# Design review: an antibody Fv against a Flavobacteriaceae acetyltransferase

The surface this antibody covers on a Flavobacteriaceae acetyltransferase has two main parts: a loop that mixes hydrophobic and acidic side chains, and a helix near the C-terminus, where methionine and leucine lie among charged and polar residues. All structures and binding effects described here are computed, not measured.

Target sequence: MNLNKRQQYLDLGNQLPNKHLHLDFDNHCYWRIALDNTLFARWKDVVPAPAYRNITEDQLDYVIHLLKSYLKDEQLLMEHNRISLAYREKKSL

Starting Fv: VH: QVQLVQSGAEVKKPGASVKVSCKASGYTFTDYSMHWVRQAPGQGLEWVGWIKRNRGIPFYAQKFRGRVTMTRDTSISTAYMELSRLRSDDTAVYYCARTLSHDNPFALAYWGRGTLVTVSS VL: QAVLTQPPSVSGAPGQRVTISCTGSSSINFRAYFVHWYQQLPGTAPKLLIYGDNSRPSGVPDRFSGSKSGTSASLAITGLQAEDEADYYCQSYDSSSKAVVFGGGTQLTVL

Predicted starting complex, target first:
């Protein structure tokens, strides 16, 4: 596991709330959105916490790719949030 | 129970200012953002702006920018909306409304009863 | 300017099904942003009726349902009852103006 990738993942999640001051999202929202859209499920149903220690390196690469994309593409972010919440509504019902 | 208790009706002259309050109870005030929405008599709903849960940063609809100020006092769980340089077409019921959640912040789950502001000469 | 367009009025008899449409102008992105619906009974504050396109808050009966496709959203009311007579608003978010947008409202009359 590349320790620089884990730090990058953490830094991106902490940076994103300040890039989208007009939204209500915290760092955990951004990690949730990226992880759920990498694992195609509520991520806690697939891997134990913390996710960045328990996903594959290829999956972590894709999570980092998504987090970077969210810095510049709010519509992608919001579409992925909708998809993430849909995974969770099935579990609530 | 979530409750939003708004201040009473106001009558104002053109050019004056009004400050409406919204006291929240039944939840952790700083976990949820607050929207303000108005409704002129016989008209539809119009979004004025919101004040966000984190750090209390407000965002205003373009129409009101420069005339509206949204604030909060977290020690008494109260949100405020102040509208200045009032005009007769600012006559409306002003609602506060709490978000559903921080990850679904544009759903307005709980509403105050409204505060009628009448602007007349 | 972002706009959500609703019919000004709809009507139906008790027991019937009615639908209320909500169509977004070109800047409205229903792929990215949810549609929410509000019921406003005469003389009262609006009440969240449907959120997240199709979800019902606790206490909203299952005869109310929402759907969304393309640039259009719809609220359906089955088994129409007299107490359903109200104004109904759709609502979304416009990222270009960073603003919440309400539809113009639809007055439902129960015949």
């Amino acid at each position: 596991m590349n320790l620089n990738k884990r730090q990058q993942y953490l830094d991106l999640g902490n940076q994103l709330p300040n890039k989208h001051l007009h939204l209500d999202f915290d760092n955990h929202c951004y990690w949730r959105i990226a992880l759920d859209n990498t694992l195609f499920a509520r991520w806690k149903d697939v891997v134990p916490a913390p996710a960045y220690r328990n996903i594959t390196e290829d999956q972590l690469d894709y999570v980092i790719h998504l987090l970077k994309s969210y810095l510049k593409d709010e519509q992608l972010l919001m579409e992925h949030n909708r998809i993430s919440l849909a995974y969770r509504e099935k579990k609530s019902l | 129970q979530v409750q939003l208790v708004q201040s009473g009706a106001e009558v104002k002259k053109p050019g004056a200012s009004v400050k409406v309050s919204c006291k929240a109870s039944g939840y952790t005030f700083t976990d949820y953002s607050m929207h303000w929405v108005r409704q002129a008599p016989g008209q539809g709903l119009e979004w004025v702006g919101w004040i966000k849960r984190n750090r209390g940063i407000p965002f205003y609809a373009q129409k009101f920018r420069g005339r509206v100020t949204m604030t909060r006092d977290t020690s008494i769980s109260t949100a405020y909306m102040e509208l200045s340089r009032l005009r007769s077409d600012d006559t409306a019921v002003y609602y506060c409304a709490r978000t559903l959640s921080h990850d679904n912040p544009f759903a307005l789950a709980y509403w105050g009863r409204g505060t009628l502001v009448t602007v007349s000469s | 300017q972002a706009v959500l367009t609703q019919p000004p009025s709809v009507s139906g008899a008790p027991g019937q099904r009615v639908t209320i449409s909500c169509t977004g102008s070109s800047s409205i992105n229903f792929r990215a942003y949810f549609v929410h619906w509000y019921q406003q009974l005469p003389g009262t504050a609006p009440k969240l009726l449907i959120y997240g396109d199709n979800s019902r808050p606790s206490g909203v009966p299952d005869r109310f349902s929402g759907s969304k496709s393309g640039t259009s959203a719809s609220l359906a009311i089955t088994g129409l009852q007299a107490e359903d007579e109200a104004d109904y608003y759709c609502q979304s978010y416009d990222s270009s103006s960073k603003a919440v947008v309400f539809g113009g409202g639809t007055q439902l009359t129960v015949l």

Numbering runs sequentially along each chain and follows no antibody scheme. Binder residues are marked heavy or light, and all others belong to the target.

At the start, CDR-H1 and CDR-H2 hold the target loop from L21 to D26, converging on D24. The light chain, mainly through CDR-L1, follows the helix from E74 to L85. CDR-H3 reaches both parts and also forms a salt bridge with R32. Each design is made from the baseline, the best design so far, and judged against it.

## 1. Light A32S + light F34Y

Here light A32S + light F34Y lowers predicted binding. In the baseline, these CDR-L1 residues lie along the helix, light A32 against Q75 and light F34 against R82 and L85. Each substitution adds a hydroxyl, which may be hard to accommodate at a close contact. The new complex cannot be modelled reliably, however, and neither substitution can be singled out. Both are dropped.

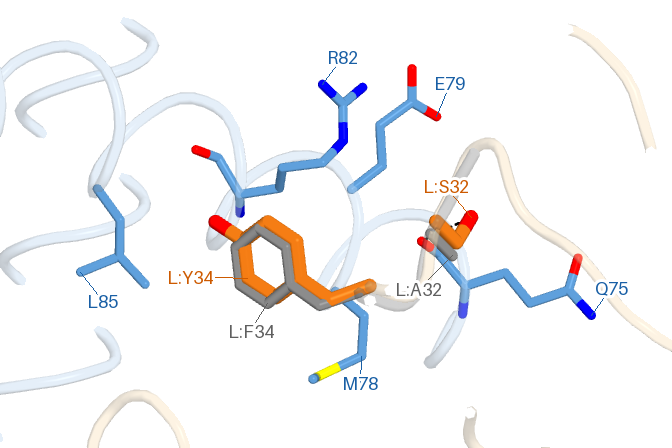
Light A32S + light F34Y near target Q75, M78, E79, R82 and L85, with old side chains in gray, new ones in orange and target residues in blue. Here and below, any dashes link polar atoms that lie close in one sampled model; a bond that most other predictions lack is treated as absent in the text.

## 2. Light N54S

Light N54S, when compared with the baseline, produces roughly equivalent predicted binding. The CDR-L2 asparagine has no consistent partner on the target, and serine only grazes K90. Exchanging small polar residues at the rim appears to matter little, and the starting Fv remains the baseline.

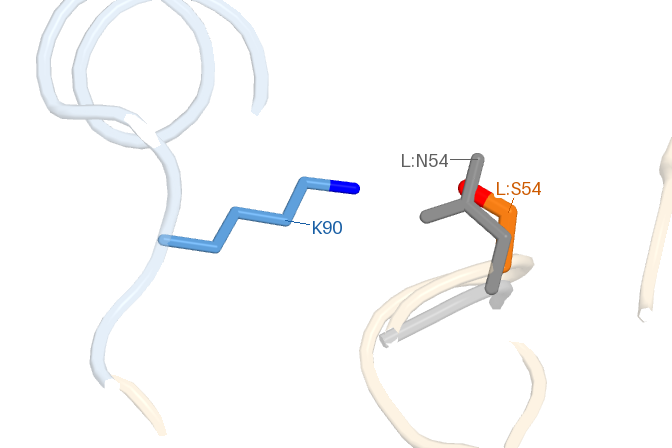
Light N54S beside target K90.

## 3. Heavy R53H + light Y33Q

Under heavy R53H + light Y33Q, modelled affinity moves sharply downward. Heavy R53, in CDR-H2, normally hydrogen-bonds to the D24 backbone and forms a salt bridge with D26. Light Y33, in CDR-L1, hydrogen-bonds to E74 and rests against M78. Histidine is shorter than arginine and mostly neutral, and glutamine has no ring, so the hold on both loop and helix may suffer. No dependable structure emerges to confirm this, and the baseline stands.

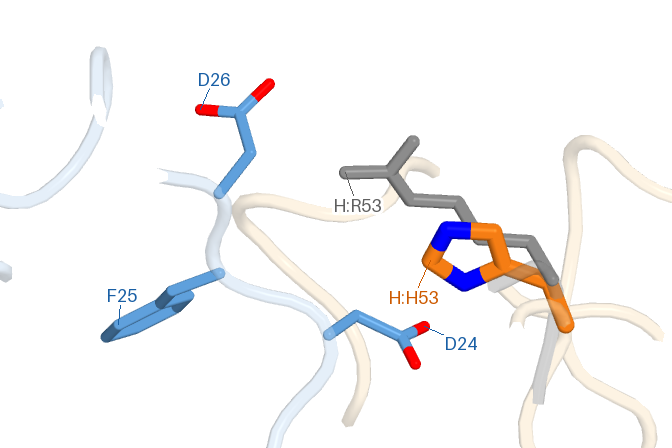
Heavy R53H with target D24, F25 and D26.

## 4. Heavy N104Y

Here is the prediction for heavy N104Y: binding is up. The asparagine in CDR-H3 makes no lasting contact, whereas tyrosine lies against L85 and hydrogen-bonds to E89. A ring tipped with a hydroxyl seems well suited to a leucine and a glutamate one helical turn apart.

Elsewhere, heavy D103 meets L85, light N54 bonds to K91, and heavy K52 trades contact with H22 for a salt bridge to D24. This design becomes the baseline.

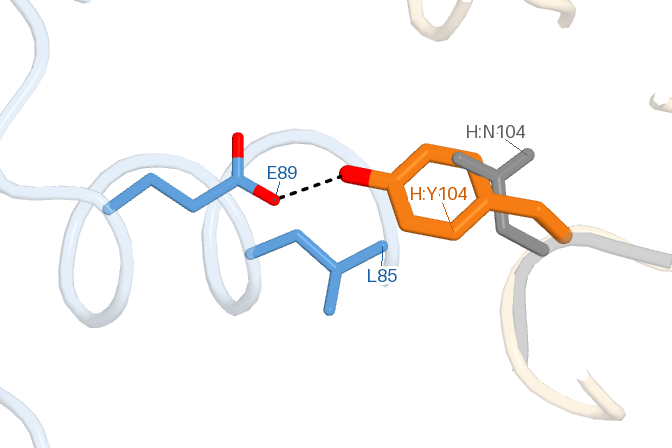
Heavy N104Y with target L85 and E89.

## 5. Heavy R55Q + light Y93D

Here heavy R55Q + light Y93D weakens computed binding. Heavy R55 (CDR-H2) only brushes N18 and L21, as light Y93 (CDR-L3) does H22 and E74, and neither replacement keeps a regular contact. Nearby, heavy F59 leaves L21, and the D24 salt bridge passes from heavy K52 to heavy R53. One or both of the original residues may help position their neighbours. Neither substitution is kept.

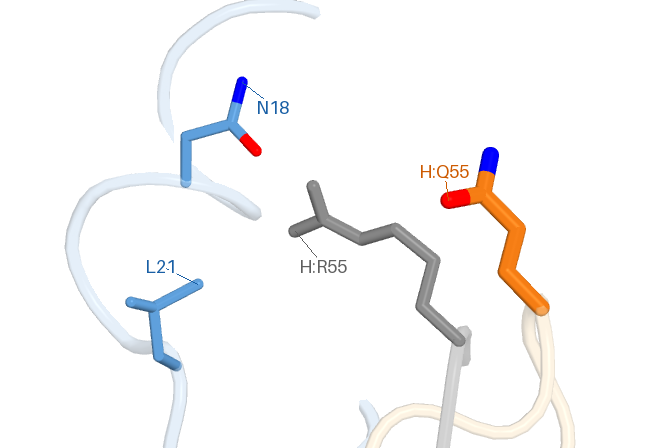
Heavy R55Q near target N18 and L21.

## 6. Heavy F106L

Compared with the baseline, heavy F106L produces looser predicted binding. This CDR-H3 phenylalanine sits against L23, a contact that leucine fails to maintain. Heavy H102 also loses D24, and heavy D103 loses its backbone hydrogen bond to N81. The ring probably both reaches the target and braces CDR-H3, which a smaller hydrophobic group may not manage. Phenylalanine stays.

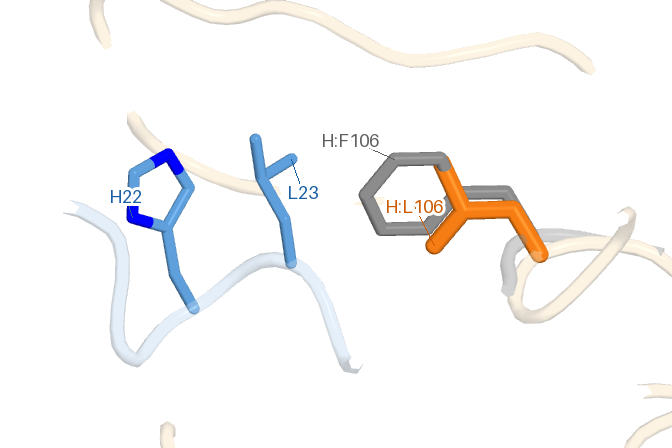
Heavy F106L with target H22 and L23.

## 7. Light S55N

Under light S55N, predicted affinity hardly moves. In the baseline, this CDR-L2 serine hydrogen-bonds to E89 and K91. Asparagine merely skims both, and the bond from light N54 to K91 also disappears. These peripheral hydrogen bonds seem to be worth little, perhaps because water replaces them easily. The baseline is unchanged.

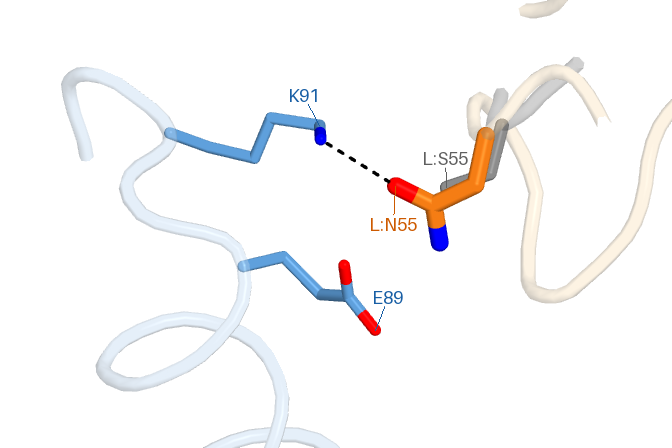
Light S55N beside target E89 and K91.

## 8. Light Y33Q + light S95L

The call for light Y33Q + light S95L is that predicted binding is far down. Light Q33 loses the hydrogen bond to E74 and scarcely reaches M78. In CDR-L3, light L95 replaces a hydrogen bond to Q75 with nonpolar bulk against E74 and Q75. Across the interface, heavy K52 loses its bonds to the L23 backbone and to D24.

Light Y33Q also features in the large loss of design 3, which suggests that the tyrosine matters, although neither design isolates it. The pair is discarded.

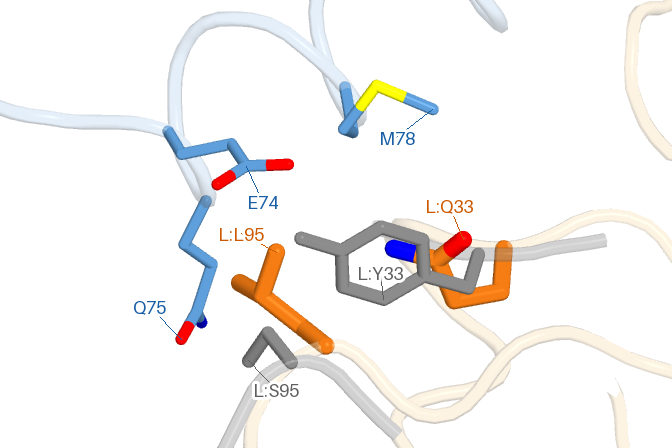
Light Y33Q + light S95L with target E74, Q75 and M78.

## 9. Light A32K

Here light A32K greatly lowers modelled binding. The alanine's methyl group sits against Q75, where CDR-L1 runs close to the helix. Lysine might seem a match for nearby E79, but there may be too little room for it. Crowding remains an inference, since the binder's placement becomes uncertain. Alanine is retained.

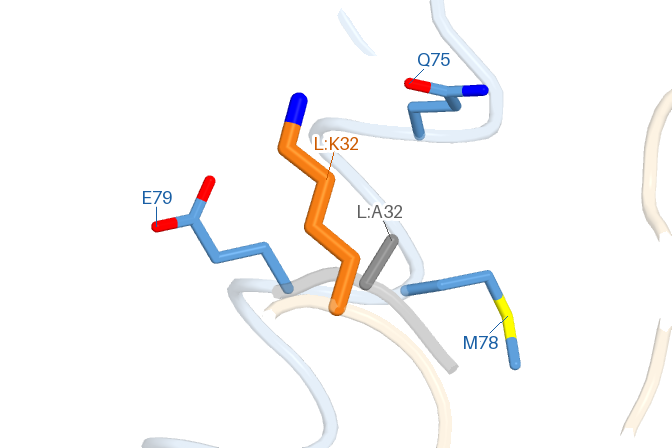
Light A32K near target Q75, M78 and E79.

## 10. Heavy S101K + light S95T

Heavy S101K + light S95T, set against the baseline, produces tighter predicted binding. Heavy position 101, in CDR-H3, has no stable target contact as either serine or lysine in this comparison, and light T95 gives up the hydrogen bond to Q75. The direct contacts therefore do not explain the gain.

The surroundings do shift: heavy R53 takes over the D24 salt bridge from heavy K52, heavy P105 exchanges contact with D24 for F25, and light Y93 settles against H22. Both substitutions enter the baseline, with their separate shares unknown.

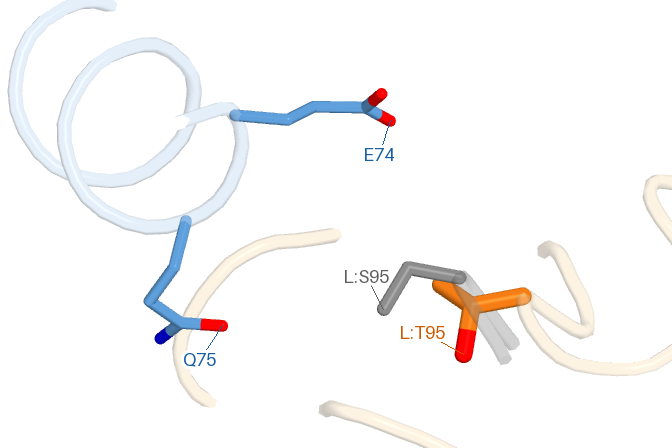
Light S95T with target E74 and Q75.

## 11. Heavy F59L + light N29L

Under heavy F59L + light N29L, computed affinity moves upward. Heavy F59 (CDR-H2) rests on L21, while its replacement only grazes L21 and H22. Light N29 (CDR-L1) hydrogen-bonds to Q75, which leucine just brushes. Although both sites lose contact, light A32 closes against Q75 and light Y33 against E74, so the benefit may come from better seating of CDR-L1 on the helix. The substitutions are carried forward together.

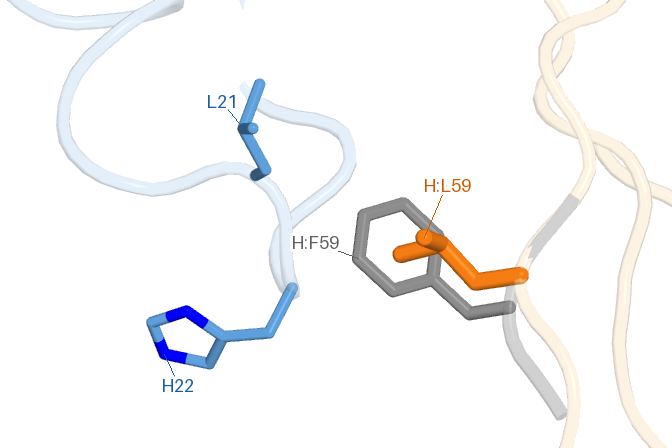
Heavy F59L beside target L21 and H22.

## 12. Heavy K52W + heavy D103F

Here is the prediction for heavy K52W + heavy D103F: binding is steeply down. In CDR-H2, heavy K52 donates hydrogen bonds to the backbone of L21 and L23, whereas tryptophan simply leans on P17 and L21. In CDR-H3, heavy F103 keeps the backbone bond to N81 and the contact with L85 but cannot form the salt bridge with R32. Added aromatic surface appears a poor exchange for these specific polar interactions, and the baseline stands.

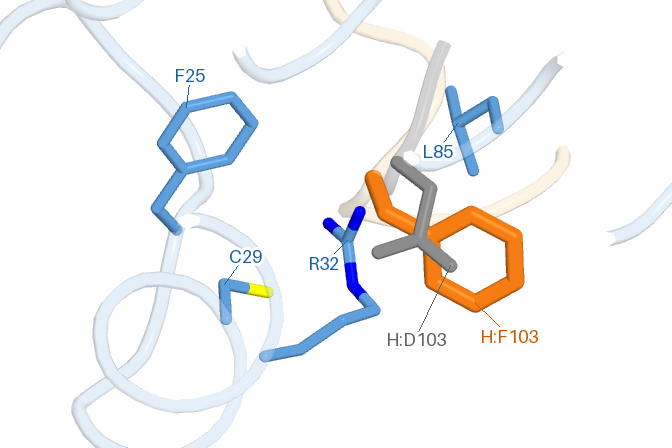
Heavy D103F among target F25, C29, R32 and L85.

## 13. Heavy N54K + heavy Y104H

Here heavy N54K + heavy Y104H sharply lowers expected binding. Heavy N54, in CDR-H2, has only a glancing contact with D24, while heavy Y104 spans L85 and E89. Histidine may be too short to do the same, and lysine adds charge to an already basic loop. The resulting complex is too uncertain to separate these possibilities. Neither substitution is kept.

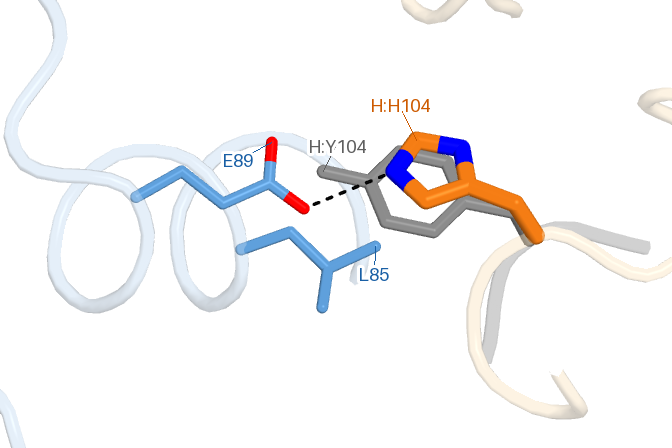
Heavy Y104H with target L85 and E89.

## 14. Heavy S33V

Heavy S33V, when compared with the baseline, produces looser modelled binding. The CDR-H1 serine hydrogen-bonds to D24, and valine puts a nonpolar group against that acidic residue. Heavy T99 picks up a bond to D24, but heavy W50 loses contact with it and heavy R53 loses its salt bridge to D26. A small hydroxyl seems to fit this network better, and serine stays.

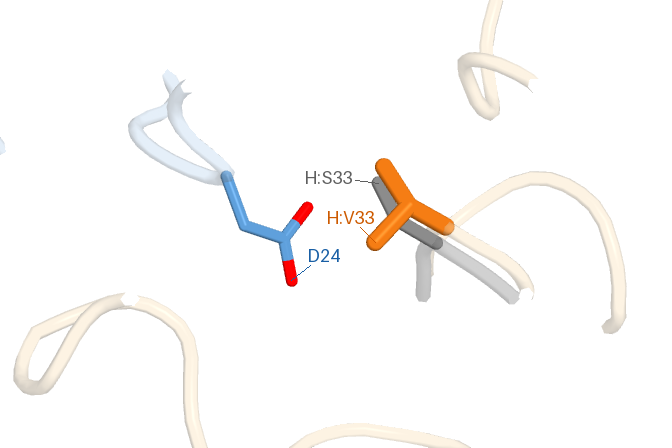
Heavy S33V at target D24, with the old binder laid onto the new pose.

## 15. Heavy W50L

Under heavy W50L, predicted affinity moves downward. The broad CDR-H2 tryptophan lies across H22, L23 and D24, while leucine only just reaches H22. Heavy R53 also shifts its hydrogen bond from the backbone of D24 to that of F25 and lets go of D26. The indole probably serves as a platform that aligns the target loop with its polar partners, and it remains in the baseline.

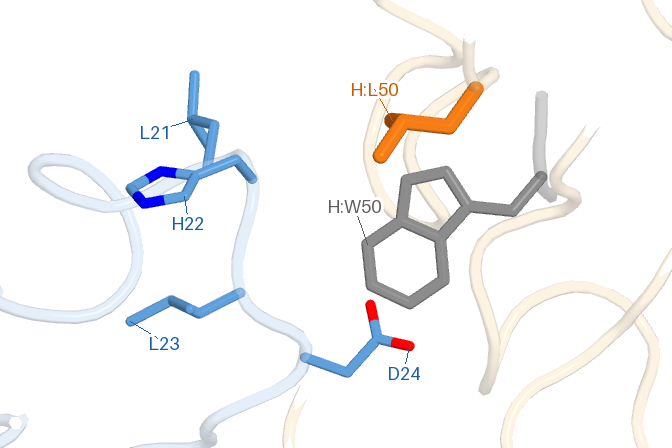
Heavy W50L with target L21, H22, L23 and D24.

## 16. Heavy D103N

The call for heavy D103N is that computed binding is down. Asparagine preserves this CDR-H3 residue's backbone bond to N81 and its contact with L85, but the salt bridge to R32 becomes an ordinary hydrogen bond. With shape nearly unchanged, the loss points to the negative charge itself. Aspartate is retained.

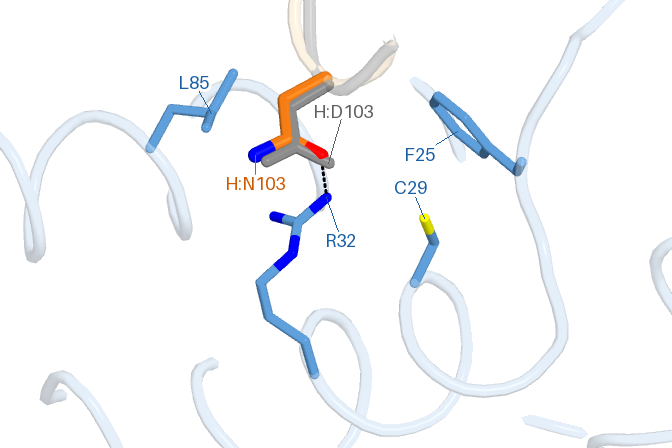
Heavy D103N among target F25, C29, R32 and L85.

## 17. Heavy S33R + heavy Y104L

Here heavy S33R + heavy Y104L greatly reduces predicted binding. In place of serine's hydrogen bond, heavy R33 forms a salt bridge with D24 and bonds to the backbone of L23 and D24. Yet heavy K52 and heavy P105 lose interactions with L23, and heavy H102 loses D24. Heavy L104 still meets L85 but cannot hydrogen-bond to E89. Arginine may be displacing its neighbours, the missing tyrosine may be costly, or both. The pair is dropped.

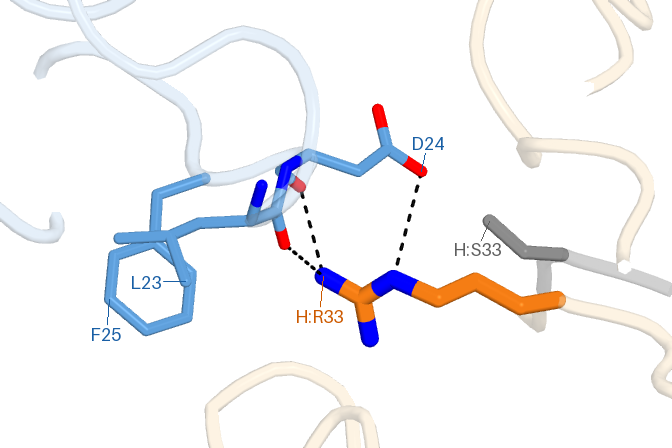
Heavy S33R with target L23, D24 and F25.

## 18. Heavy D103N + light Y33S

Relative to the baseline, heavy D103N + light Y33S produces much looser predicted binding. This time heavy N103 keeps N81 and L85 but makes no bond to R32. Light S33 retains none of the tyrosine's contacts with H22, E74 and M78, while light A32 parts from M78 and light Y93 from H22. The loss exceeds that of heavy D103N alone, implying that light Y33 makes a contribution of its own. The baseline stands.

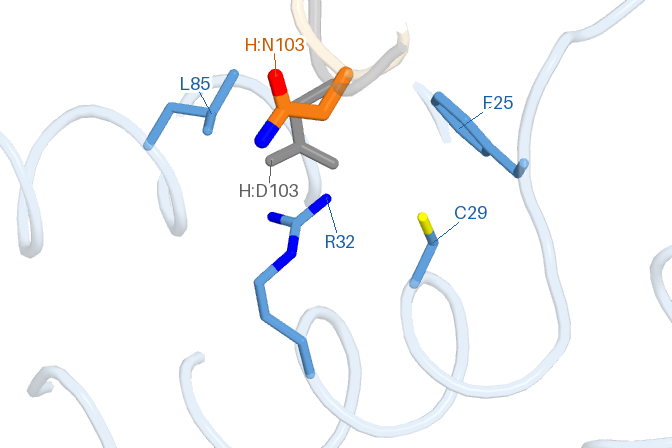
Heavy D103N beside target F25, C29, R32 and L85.

## The final design

The best design overall is design 11, which carries heavy F59L + heavy S101K + heavy N104Y + light N29L + light S95T. Its predicted binding is far better than that of the starting Fv, and its interface is modelled with confidence. In this complex heavy K101 forms a salt bridge with E89, a contact not evident when the lysine first appears.

Final Fv: VH: QVQLVQSGAEVKKPGASVKVSCKASGYTFTDYSMHWVRQAPGQGLEWVGWIKRNRGIPLYAQKFRGRVTMTRDTSISTAYMELSRLRSDDTAVYYCARTLKHDYPFALAYWGRGTLVTVSS VL: QAVLTQPPSVSGAPGQRVTISCTGSSSILFRAYFVHWYQQLPGTAPKLLIYGDNSRPSGVPDRFSGSKSGTSASLAITGLQAEDEADYYCQSYDTSSKAVVFGGGTQLTVL

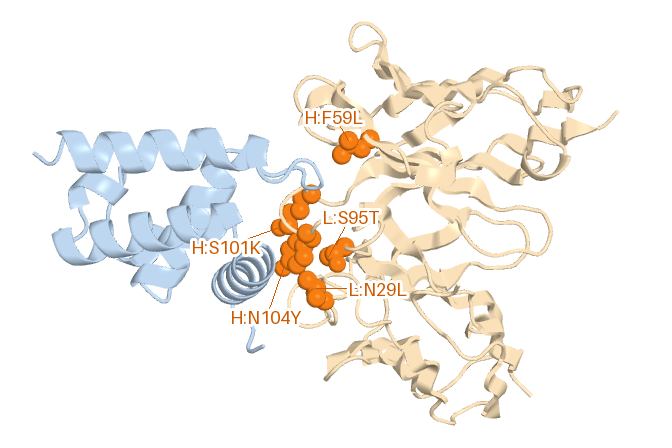
The whole final complex, with the target in pale blue, the binder in pale orange and the side chains that differ from the start as orange spheres.

## What this target wants from a binder

At the loop from L21 to D26, the predictions favor well-placed polar groups supported by aromatic rings. Heavy S33 offers D24 a small hydroxyl, heavy K52 bonds to the target backbone, and heavy R53 pairs with D24 and D26, though the latter two are tested only alongside other substitutions. Heavy W50 and heavy F106 supply the rings, and leucine falls short at either position.

R32 is best met by a negative charge at heavy 103. Along the helix, the predictions favor tyrosine at heavy 104 for L85 and E89, tyrosine at light 33 for E74, M78 and the loop's H22, and a compact alanine at light 32. Light F34 covers R82 and L85, while light 54 and 55 tolerate the small polar exchanges tried. Heavy K101 with light T95, and heavy L59 with light L29, are supported only as pairs.

The predictions argue against shrinking the central aromatic residues, neutralizing the partner of R32, or placing long side chains at light 32 and possibly heavy 33. A substitution is best judged by its effect on the whole interface, since new contacts at one position can come with losses all around it.